Client: The target is a bacterial transcriptional repressor.

Target sequence: MSTGRRNTQQRRKIREVFEQAGRPLNVEEVHAMVREEIPGLGIATVYRAINDLVEEEWLKPVELPGRNNSYELSELGHHHHFICNECDKVYDLHGCPGQMKDLVPEGFKAKAHDITIYGVCSDCNEPQQEVPAGSPEQLPG

Starting binder: QHVKREVIDELIKYLALNLPKYRFEFDGVEMEKISKSREIRNFRFLQFRIGSSEPLRYLYVRPDLLYEPIQ

Folding the sequences together gives this model.
């Protein structure tokens, strides 16, 4: 009984963070975002809340080799992910490419598929291309 | 290497839809190292080159397929 009401409000804020993010988040990202409004919230509390939300099937994990898990809303349905090698953010990919069955060995049929793309996102690879009036180029070299 | 051109073309279209600032060219297949601890199968990455400017940049598509015998 002692901390149930506080835990409920912390979980509500964590849910809001996921609903507003529009992309998968790892525990550290969620912790940083929630701490902006709840200073002193421990990362262990965030981890436990995320685990509870996964058990409730409100979140689903996005399992990525060699990385800590990210999590996203379960209701988003089937989709794929892009991982930026520079900022480590995970992004959702829209749609599904055709012809994926041709990657399956002969004699087999696909039951399910996930596609993970590794690269550099547009935000990290955005060039200083426009030179608007009064805005000089800020090139690092 | 055994990837049909139709799959490559569909992936290029998919990449362009999701990453419209870039242009992609298929550059080959790269193998992921085998994990010793679970005897995990080799995974193939489809490597795409981004644009033509130096330094060369690459994007890797990893299909993770669950499949079963037809019979």
């Amino acid at each position: 009984m002692s901390t149930g009401r506080r835990n409920t409000q912390q979980r509500r804020k964590i849910r809001e963070v996921f609903e507003q993010a529009g992309r998968p988040l790892n525990v550290e990202e969620v912790h940083a975002m929630v701490r902006e409004e709840i200073p002193g919230l421990g990362i262990a509390t965030v981890y436990r809340a995320i685990n509870d939300l996964v058990e409730e099937e409100w979140l689903k994990p996005v399992e990525l080799p060699g990385r800590n898990n990210s999590y996203e809303l379960s209701e988003l349905g089937h989709h794929h992910h892009f991982i930026c090698n520079e900022c480590d953010k995970v992004y959702d990919l829209h749609g599904c490419p055709g012809q994926m069955k041709d990657l399956v060995p002969e004699g087999f049929k696909a039951k399910a598929h996930d596609i993970t793309i590794y690269g550099v996102c547009s935000d990290c690879n955005e060039p200083q291309q426009e030179v608007p009036a009064g805005s000089p180029e800020q090139l690092p070299g | 290497q055994h990837v049909k051109r139709e799959v490559i073309d569909e992936l290029i279209k998919y990449l362009a839809l999701n990453l419209p600032k870039y242009r992609f060219e298929f550059d080959g297949v790269e193998m992921e190292k085998i994990s010793k601890s679970r005897e995990i199968r080799n995974f193939r990455f489809l490597q795409f080159r981004i644009g033509s400017s130096e330094p060369l940049r690459y994007l890797y598509v990893r299909p993770d397929l669950l499949y079963e015998p037809i019979q």

Consultant: Every structure and binding change here is a computational prediction, not an experimental observation.

Client: Consider the binder swap E68N. E68, in strand 3, pairs backbones with target K109, forms a salt bridge to it and touches target K111. Does the swap raise, lower or preserve binding?

Consultant: It lowers predicted binding sharply, leaving no reliable pose. Asparagine is shorter and neutral, so it probably gives up the attraction to those lysines.

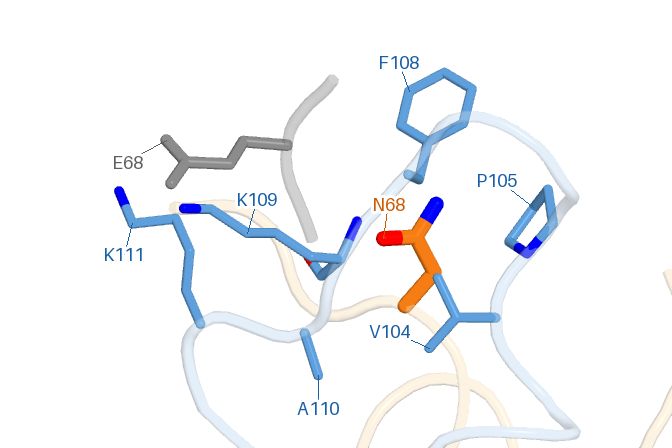
E68N overlaid on the parent pose near target K109 and K111, with the old side chain gray, the new one orange and target residues blue. The close-ups each come from a single predicted structure, whose polar contacts are dashed; some don't hold up in repeat predictions, and the text doesn't count them.

Client: Would L15F, Y58Q, L66D and I70N together hurt the binder's grip? L15 touches target I117, Y58 grazes Y118 and G119, L66 pairs backbones with K111 and A112, and I70 lies against G107 through K109.

Consultant: Yes, predicted binding weakens greatly, with no dependable placement. Making L66 and I70 polar may cost hydrophobic contact, but no swap is isolated.

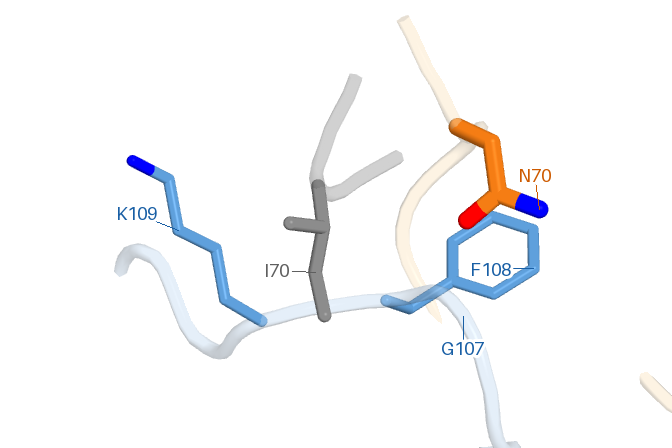
I70N overlaid on the parent pose near target G107, F108 and K109.

Client: What is the expected outcome of E6T, E10K, D64E and Y67H? In helix 1, E6 brushes target Q99 and E10 touches G98 and Q99. In strand 3, D64 pairs with target D114 and Y67 contacts V104, P105 and F108.

Consultant: Likely far weaker than the parent sequence, and the pose is uncertain. The charge reversal at 10 or the more polar ring at 67 could contribute.

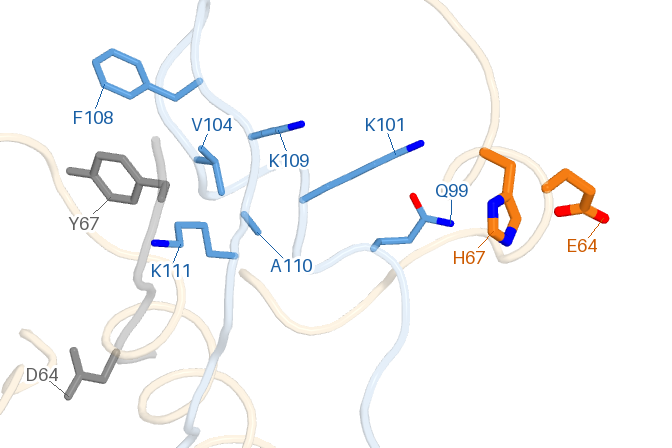
Y67H and D64E overlaid on the parent pose, with target V104, F108 and K111.

Client: Are Y14H, L19I, L66F and P69T likely to reinforce the interaction? Y14 covers target L93 and G95 through P97, hydrogen bonding to the G95 backbone. L19 has no lasting contact, L66 touches target A112, and P69 meets F108.

Consultant: No, it is likely badly undermined, with no trustworthy pose. Histidine may cover the patch under Y14 poorly, though the other swaps could matter as much.

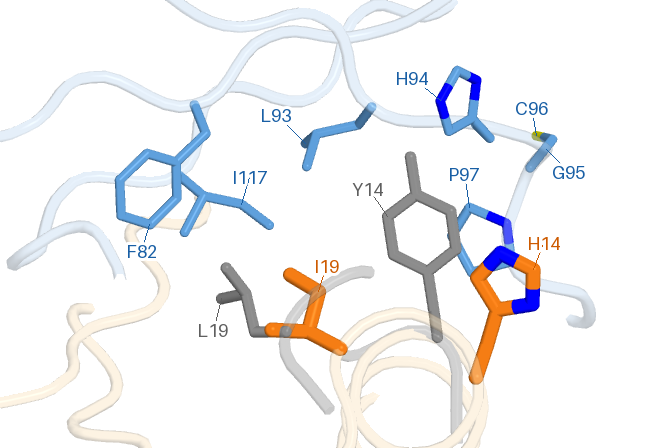
Y14H and L19I overlaid on the parent pose near target F82, L93 and P97.

Client: Consider R57G, Y58F, R62V and I70Y. R57 hydrogen bonds to target N125, Y58 skims Y118, R62 pairs with T116 and touches P65 and Y118, and I70 contacts G107 through K109. Does binding rise, fall or hold?

Consultant: It falls steeply in the prediction, and no clear pose emerges. Removing both arginines plausibly strips contacts from strand 3, and glycine may loosen the strand itself.

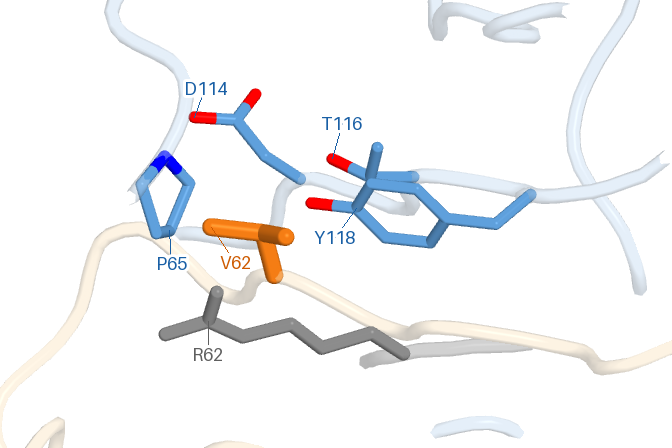
R62V overlaid on the parent pose near target P65, T116 and Y118.

Client: Would E10F alone hurt the grip? E10 rests against target G98 and Q99.

Consultant: Yes, modelled binding weakens greatly and the pose becomes unreliable. This stretch of target loop offers backbone and a polar side chain, which probably suit glutamate better than a bulky hydrophobic ring.

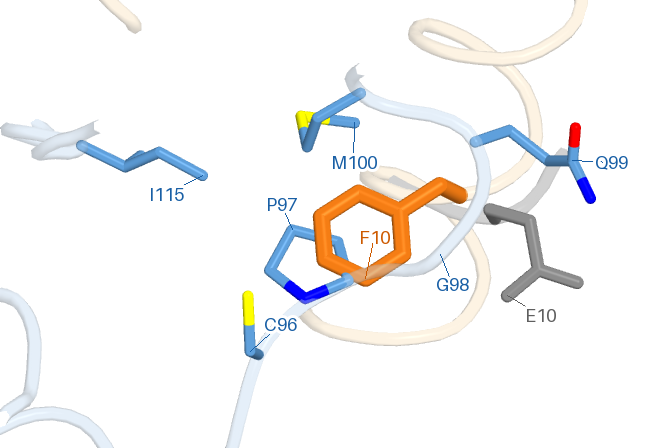
E10F overlaid on the parent pose near target G98 and Q99.

Client: What should I expect from E6Q, L15F, Y22F and Y67H? E6 and Y22 only graze target Q99 and N125, respectively. L15 meets target I117, and Y67 lies against V104, P105 and F108.

Consultant: Likely severe impairment, with no convincing pose. L15F and Y67H each appeared in an earlier unfavorable combination, which makes them suspects, but neither is tested alone.

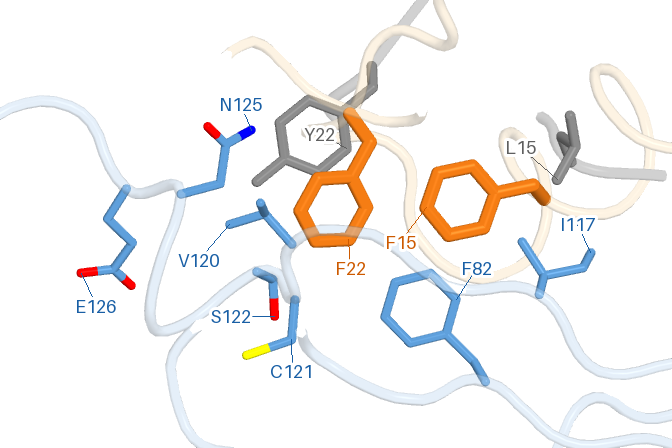
Y22F and L15F with target F82, I117 and N125.

Client: Is Y14K likely to reinforce the interaction? The tyrosine spreads over target L93 and G95 through P97.

Consultant: No, it is likely heavily undermined, and the binder has no dependable position. A flexible, charged lysine probably cannot replace a broad ring on this largely nonpolar surface.

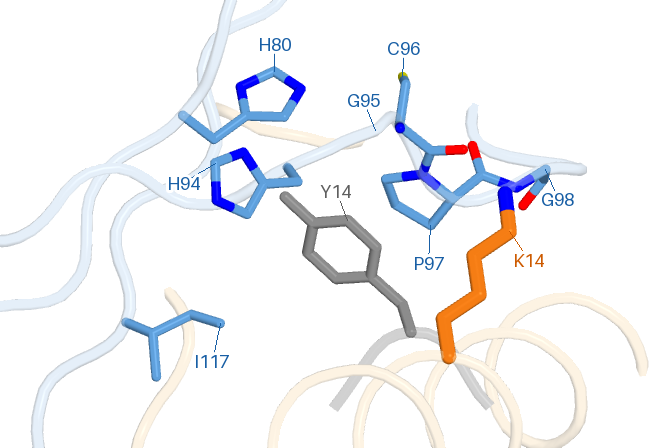
Y14K overlaid on the parent pose near target G95, C96 and P97.

Client: Consider N18M. N18, in helix 1, touches target L93 and hydrogen bonds to the H94 backbone. Does the swap raise, lower or preserve binding?

Consultant: It lowers predicted binding drastically, without a settled pose. Methionine lacks asparagine's amide, so the lost hydrogen bond is a likely cause.

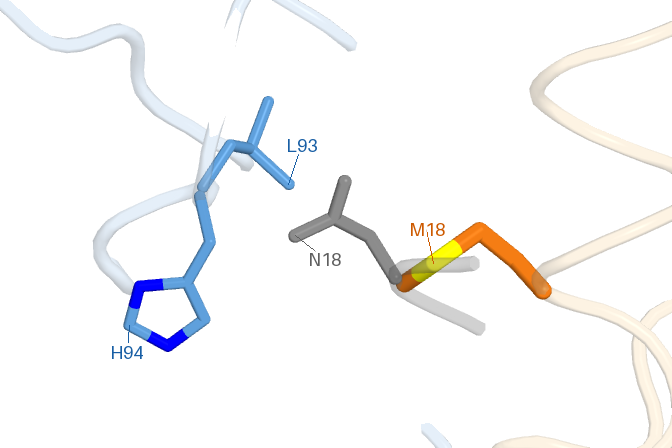
N18M overlaid on the parent pose near target L93 and H94.

Client: Would E6K, L19V, L59K and Y60K hurt the grip? E6 brushes target Q99, L19 has no regular partner, L59 touches target I117, and Y60 pairs backbones with Y118.

Consultant: Yes, expected binding is much weaker, with no credible pose. A lysine facing hydrophobic target I117 is one plausible cause among several.

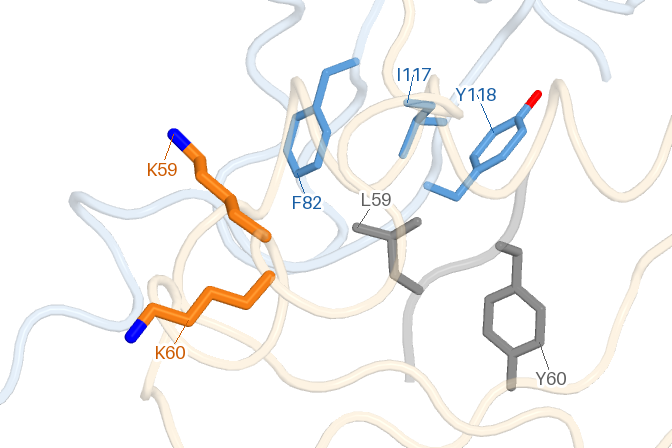
L59K and Y60K overlaid on the parent pose near target F82, I117 and Y118.

Client: What is the expected outcome of D64G? D64 touches target D114 and pairs with its backbone.

Consultant: Likely impaired relative to the parent sequence, though less drastically. The backbone bond survives and binder L66 gains contact with target K111, but the close fit against D114 goes. Glycine's flexibility may also destabilize the strand.

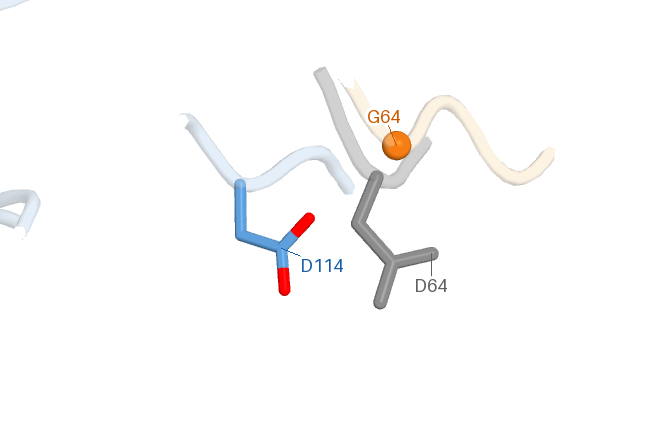
D64G beside target D114.

Client: Is P63V likely to reinforce the interaction? P63 sits in the middle of strand 3, against target L103.

Consultant: Yes, likely plainly reinforced, and this becomes the parent sequence. V63 only lightly touches target M100, L103, D114 and I115. Binder L19 gains target P140 and L66 gains K111, while V61 loses I117 and L66 loses some contact with A112. Those exchanges don't clearly explain the gain. More probably, valine suits an extended strand better than proline, which lacks a backbone NH.

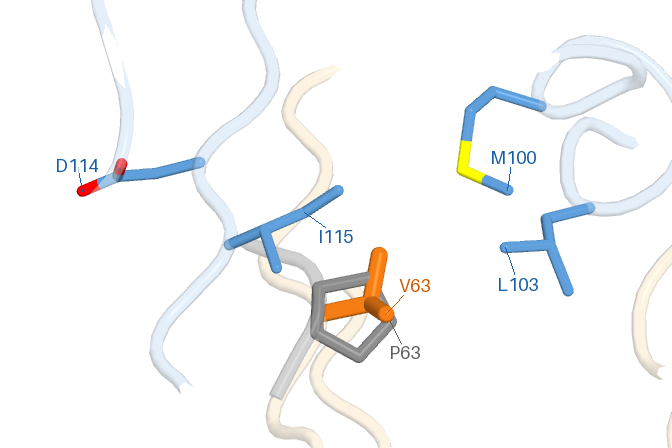
P63V with target M100, L103, D114 and I115.

Client: Consider E10F, V63D, Y67F and E68R. E10 now hydrogen bonds to the target G98 backbone, V63 skims M100 and L103, Y67 contacts V104, P105 and F108, and E68 forms salt bridges with K109 and K111. Does binding rise, fall or hold?

Consultant: Predicted binding falls sharply, leaving the pose unresolved. E10F was already damaging alone. In addition, D63 would put charge near hydrophobic residues, and R68 would face like-charged lysines.

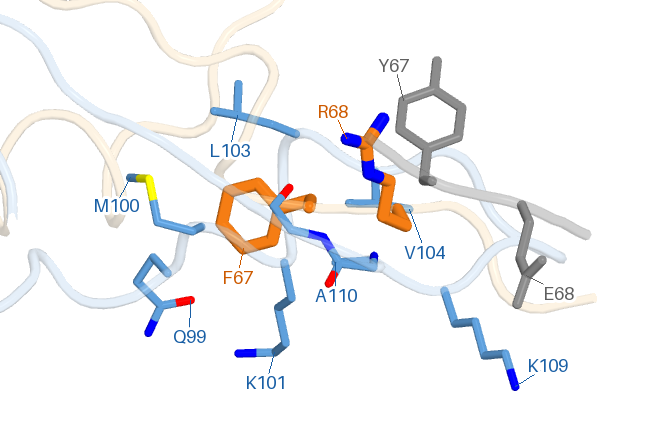
Y67F and E68R overlaid on the parent pose near target V104, K109 and K111.

Client: Would Y14F, F45Y, Y67D and P69D hurt the grip? Y14 covers the target patch around P97 and bonds to G95, F45 touches Y118, and Y67 and P69 both meet F108.

Consultant: Yes, modelled binding weakens greatly. F14 loses the hydrogen bond but keeps the patch and adds target H80 and I117, while Y45 still touches Y118. D67 only grazes target K111, D69 has no lasting contact, and binder I40 loses F108. Aspartates probably suit the hydrophobic surface around F108 poorly, although the missing hydrogen bond may contribute.

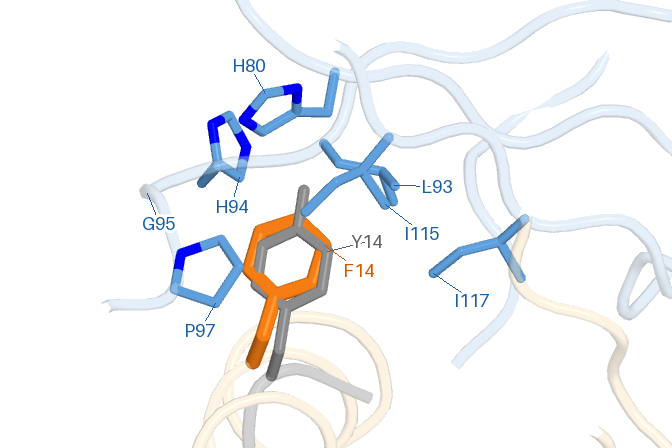
Y14F with target H80, L93, G95, P97 and I117.

Client: What should I expect from P69V alone? P69 rests on target F108 at the end of strand 3.

Consultant: Likely comparable binding, so the parent sequence stays. V69 keeps the F108 contact, and binder L66 regains target A112. A small nonpolar side chain seems sufficient here.

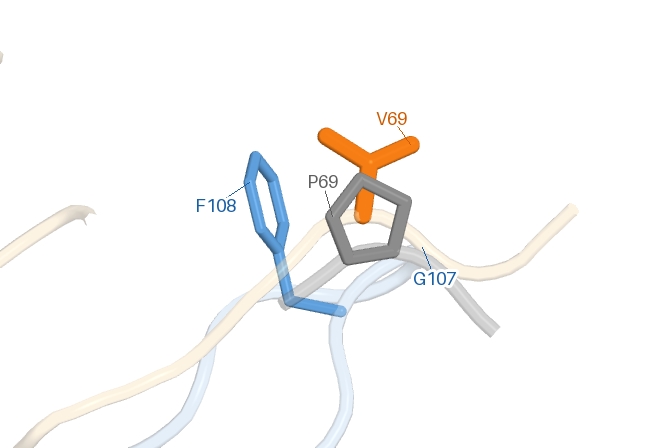
P69V beside target G107 and F108.

Client: Are L11A, I40L, R57D and Y67L likely to reinforce the interaction? L11 contacts target P97 and M100, I40 touches F108, R57 hydrogen bonds to N125, and Y67 meets V104, P105 and F108.

Consultant: No, it is likely plainly undermined. L40 keeps target F108, and L67 touches P105, F108 and A110. However, A11 merely brushes target M100 and D57 loses the hydrogen bond, so those shortened side chains are the likelier causes.

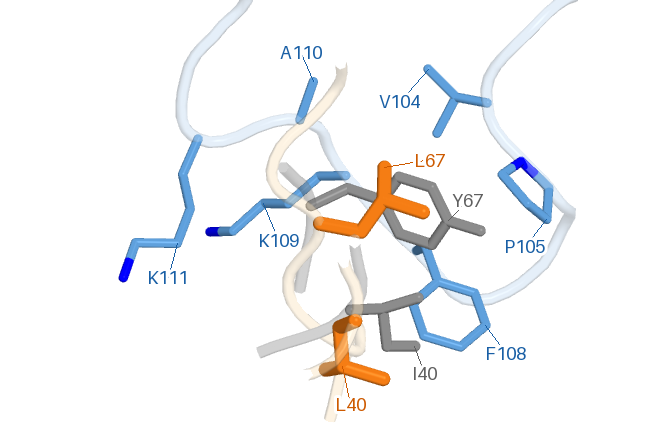
Y67L and I40L with target P105, F108 and A110.

Client: Consider Y67L alone, replacing the ring that lies against target V104, P105 and F108. Does it raise, lower or preserve binding?

Consultant: It roughly preserves predicted binding, and the parent sequence stays. L67 keeps target P105 and F108 and trades V104 for A110, while binder L65 picks up V104. Leucine apparently supplies enough hydrophobic bulk, which points to the other swaps for the previous step's loss.

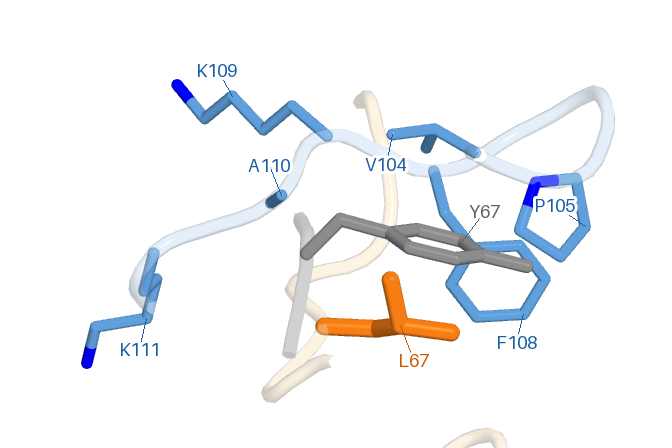
Y67L with target V104, P105, F108 and A110.

Client: Would L19F, G28S, L46K and E68D hurt the grip? L19, in the loop after helix 1, touches target P140. G28 and L46 have no lasting target contact, and E68 forms salt bridges with target K109 and K111.

Consultant: No, they plainly improve predicted binding, and all carry into the new parent sequence. F19 reaches target F82, L93, I117, P140 and G141. D68 keeps its backbone pairing and the K111 salt bridge, while S28 and K46 make no regular contact. Binder R41 and F43 gain target L103, but L15 loses I117 and I40 loses F108. The larger ring filling a hydrophobic site is an appealing explanation, though no step isolates it.

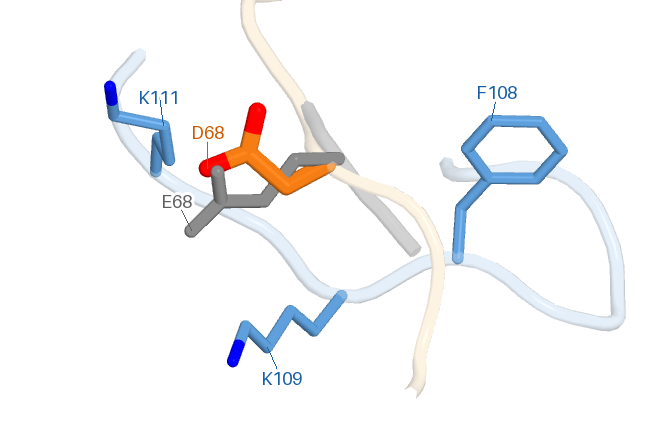
E68D with target F108, K109 and K111.

Client: What is the expected outcome of Y22W, R41K, V61I and L66A? Y22 hydrogen bonds to target N125, R41 bonds to the L103 backbone, V61 touches I117, and L66 pairs with and touches K111 and A112.

Consultant: Likely comparable to the parent sequence, which stays. W22 and K41 still touch their partners without those hydrogen bonds, I61 keeps target I117, and A66 keeps its backbone pairing. That pairing may matter more than side-chain size at 66. Binder D68 also loses its salt bridge to target K111, so that particular bond looks dispensable here.

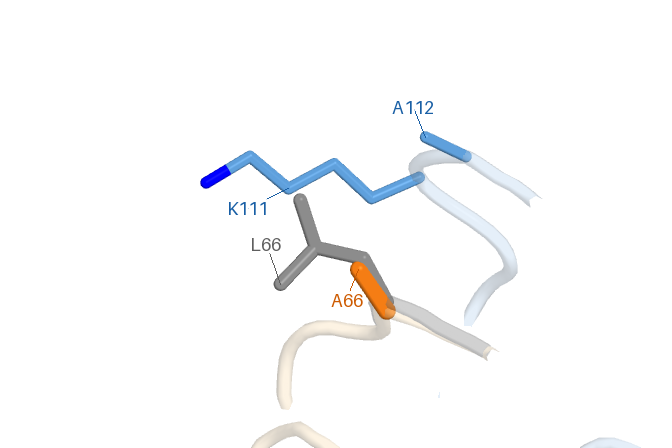
L66A beside target K111 and A112.

Client: Which design is best overall?

Consultant: The one carrying P63V, L19F, G28S, L46K and E68D. It is predicted to bind far better than the start, with a confidently modelled interface.

Final binder: QHVKREVIDELIKYLALNFPKYRFEFDSVEMEKISKSREIRNFRFKQFRIGSSEPLRYLYVRVDLLYDPIQ

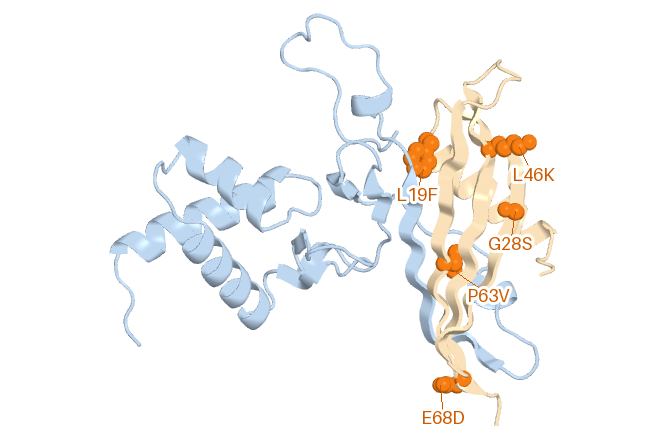
The final complex, with the target pale blue, the binder pale orange and side chains that differ from the start as orange spheres.

Client: What does this target want from a binder?

Consultant: The predictions favor a long binder strand, positions 60 to 70, pairing backbones along target G107 to Y118. Valine is favored over proline at 63, and glycine is disfavored at 64. Hydrophobic residues at binder 59 and 61 meet target I117. Near target F108, tyrosine or leucine suits binder 67, and proline or valine suits 69. An acidic residue at 68 is favored beside target K109 and K111, even though individual salt bridges come and go.

On the helix side, the predictions favor binder E10 and N18 for hydrogen bonds to the target backbone, and Y14 over the patch around target P97. Less certainly, they favor L11 against target P97 and M100, F19 among F82, L93 and I117, and R57 beside N125. They argue against phenylalanine at 10, lysine at 14, methionine at 18 and asparagine at 68. Charges facing the hydrophobic patches also look best avoided, though that evidence comes mostly from combined swaps.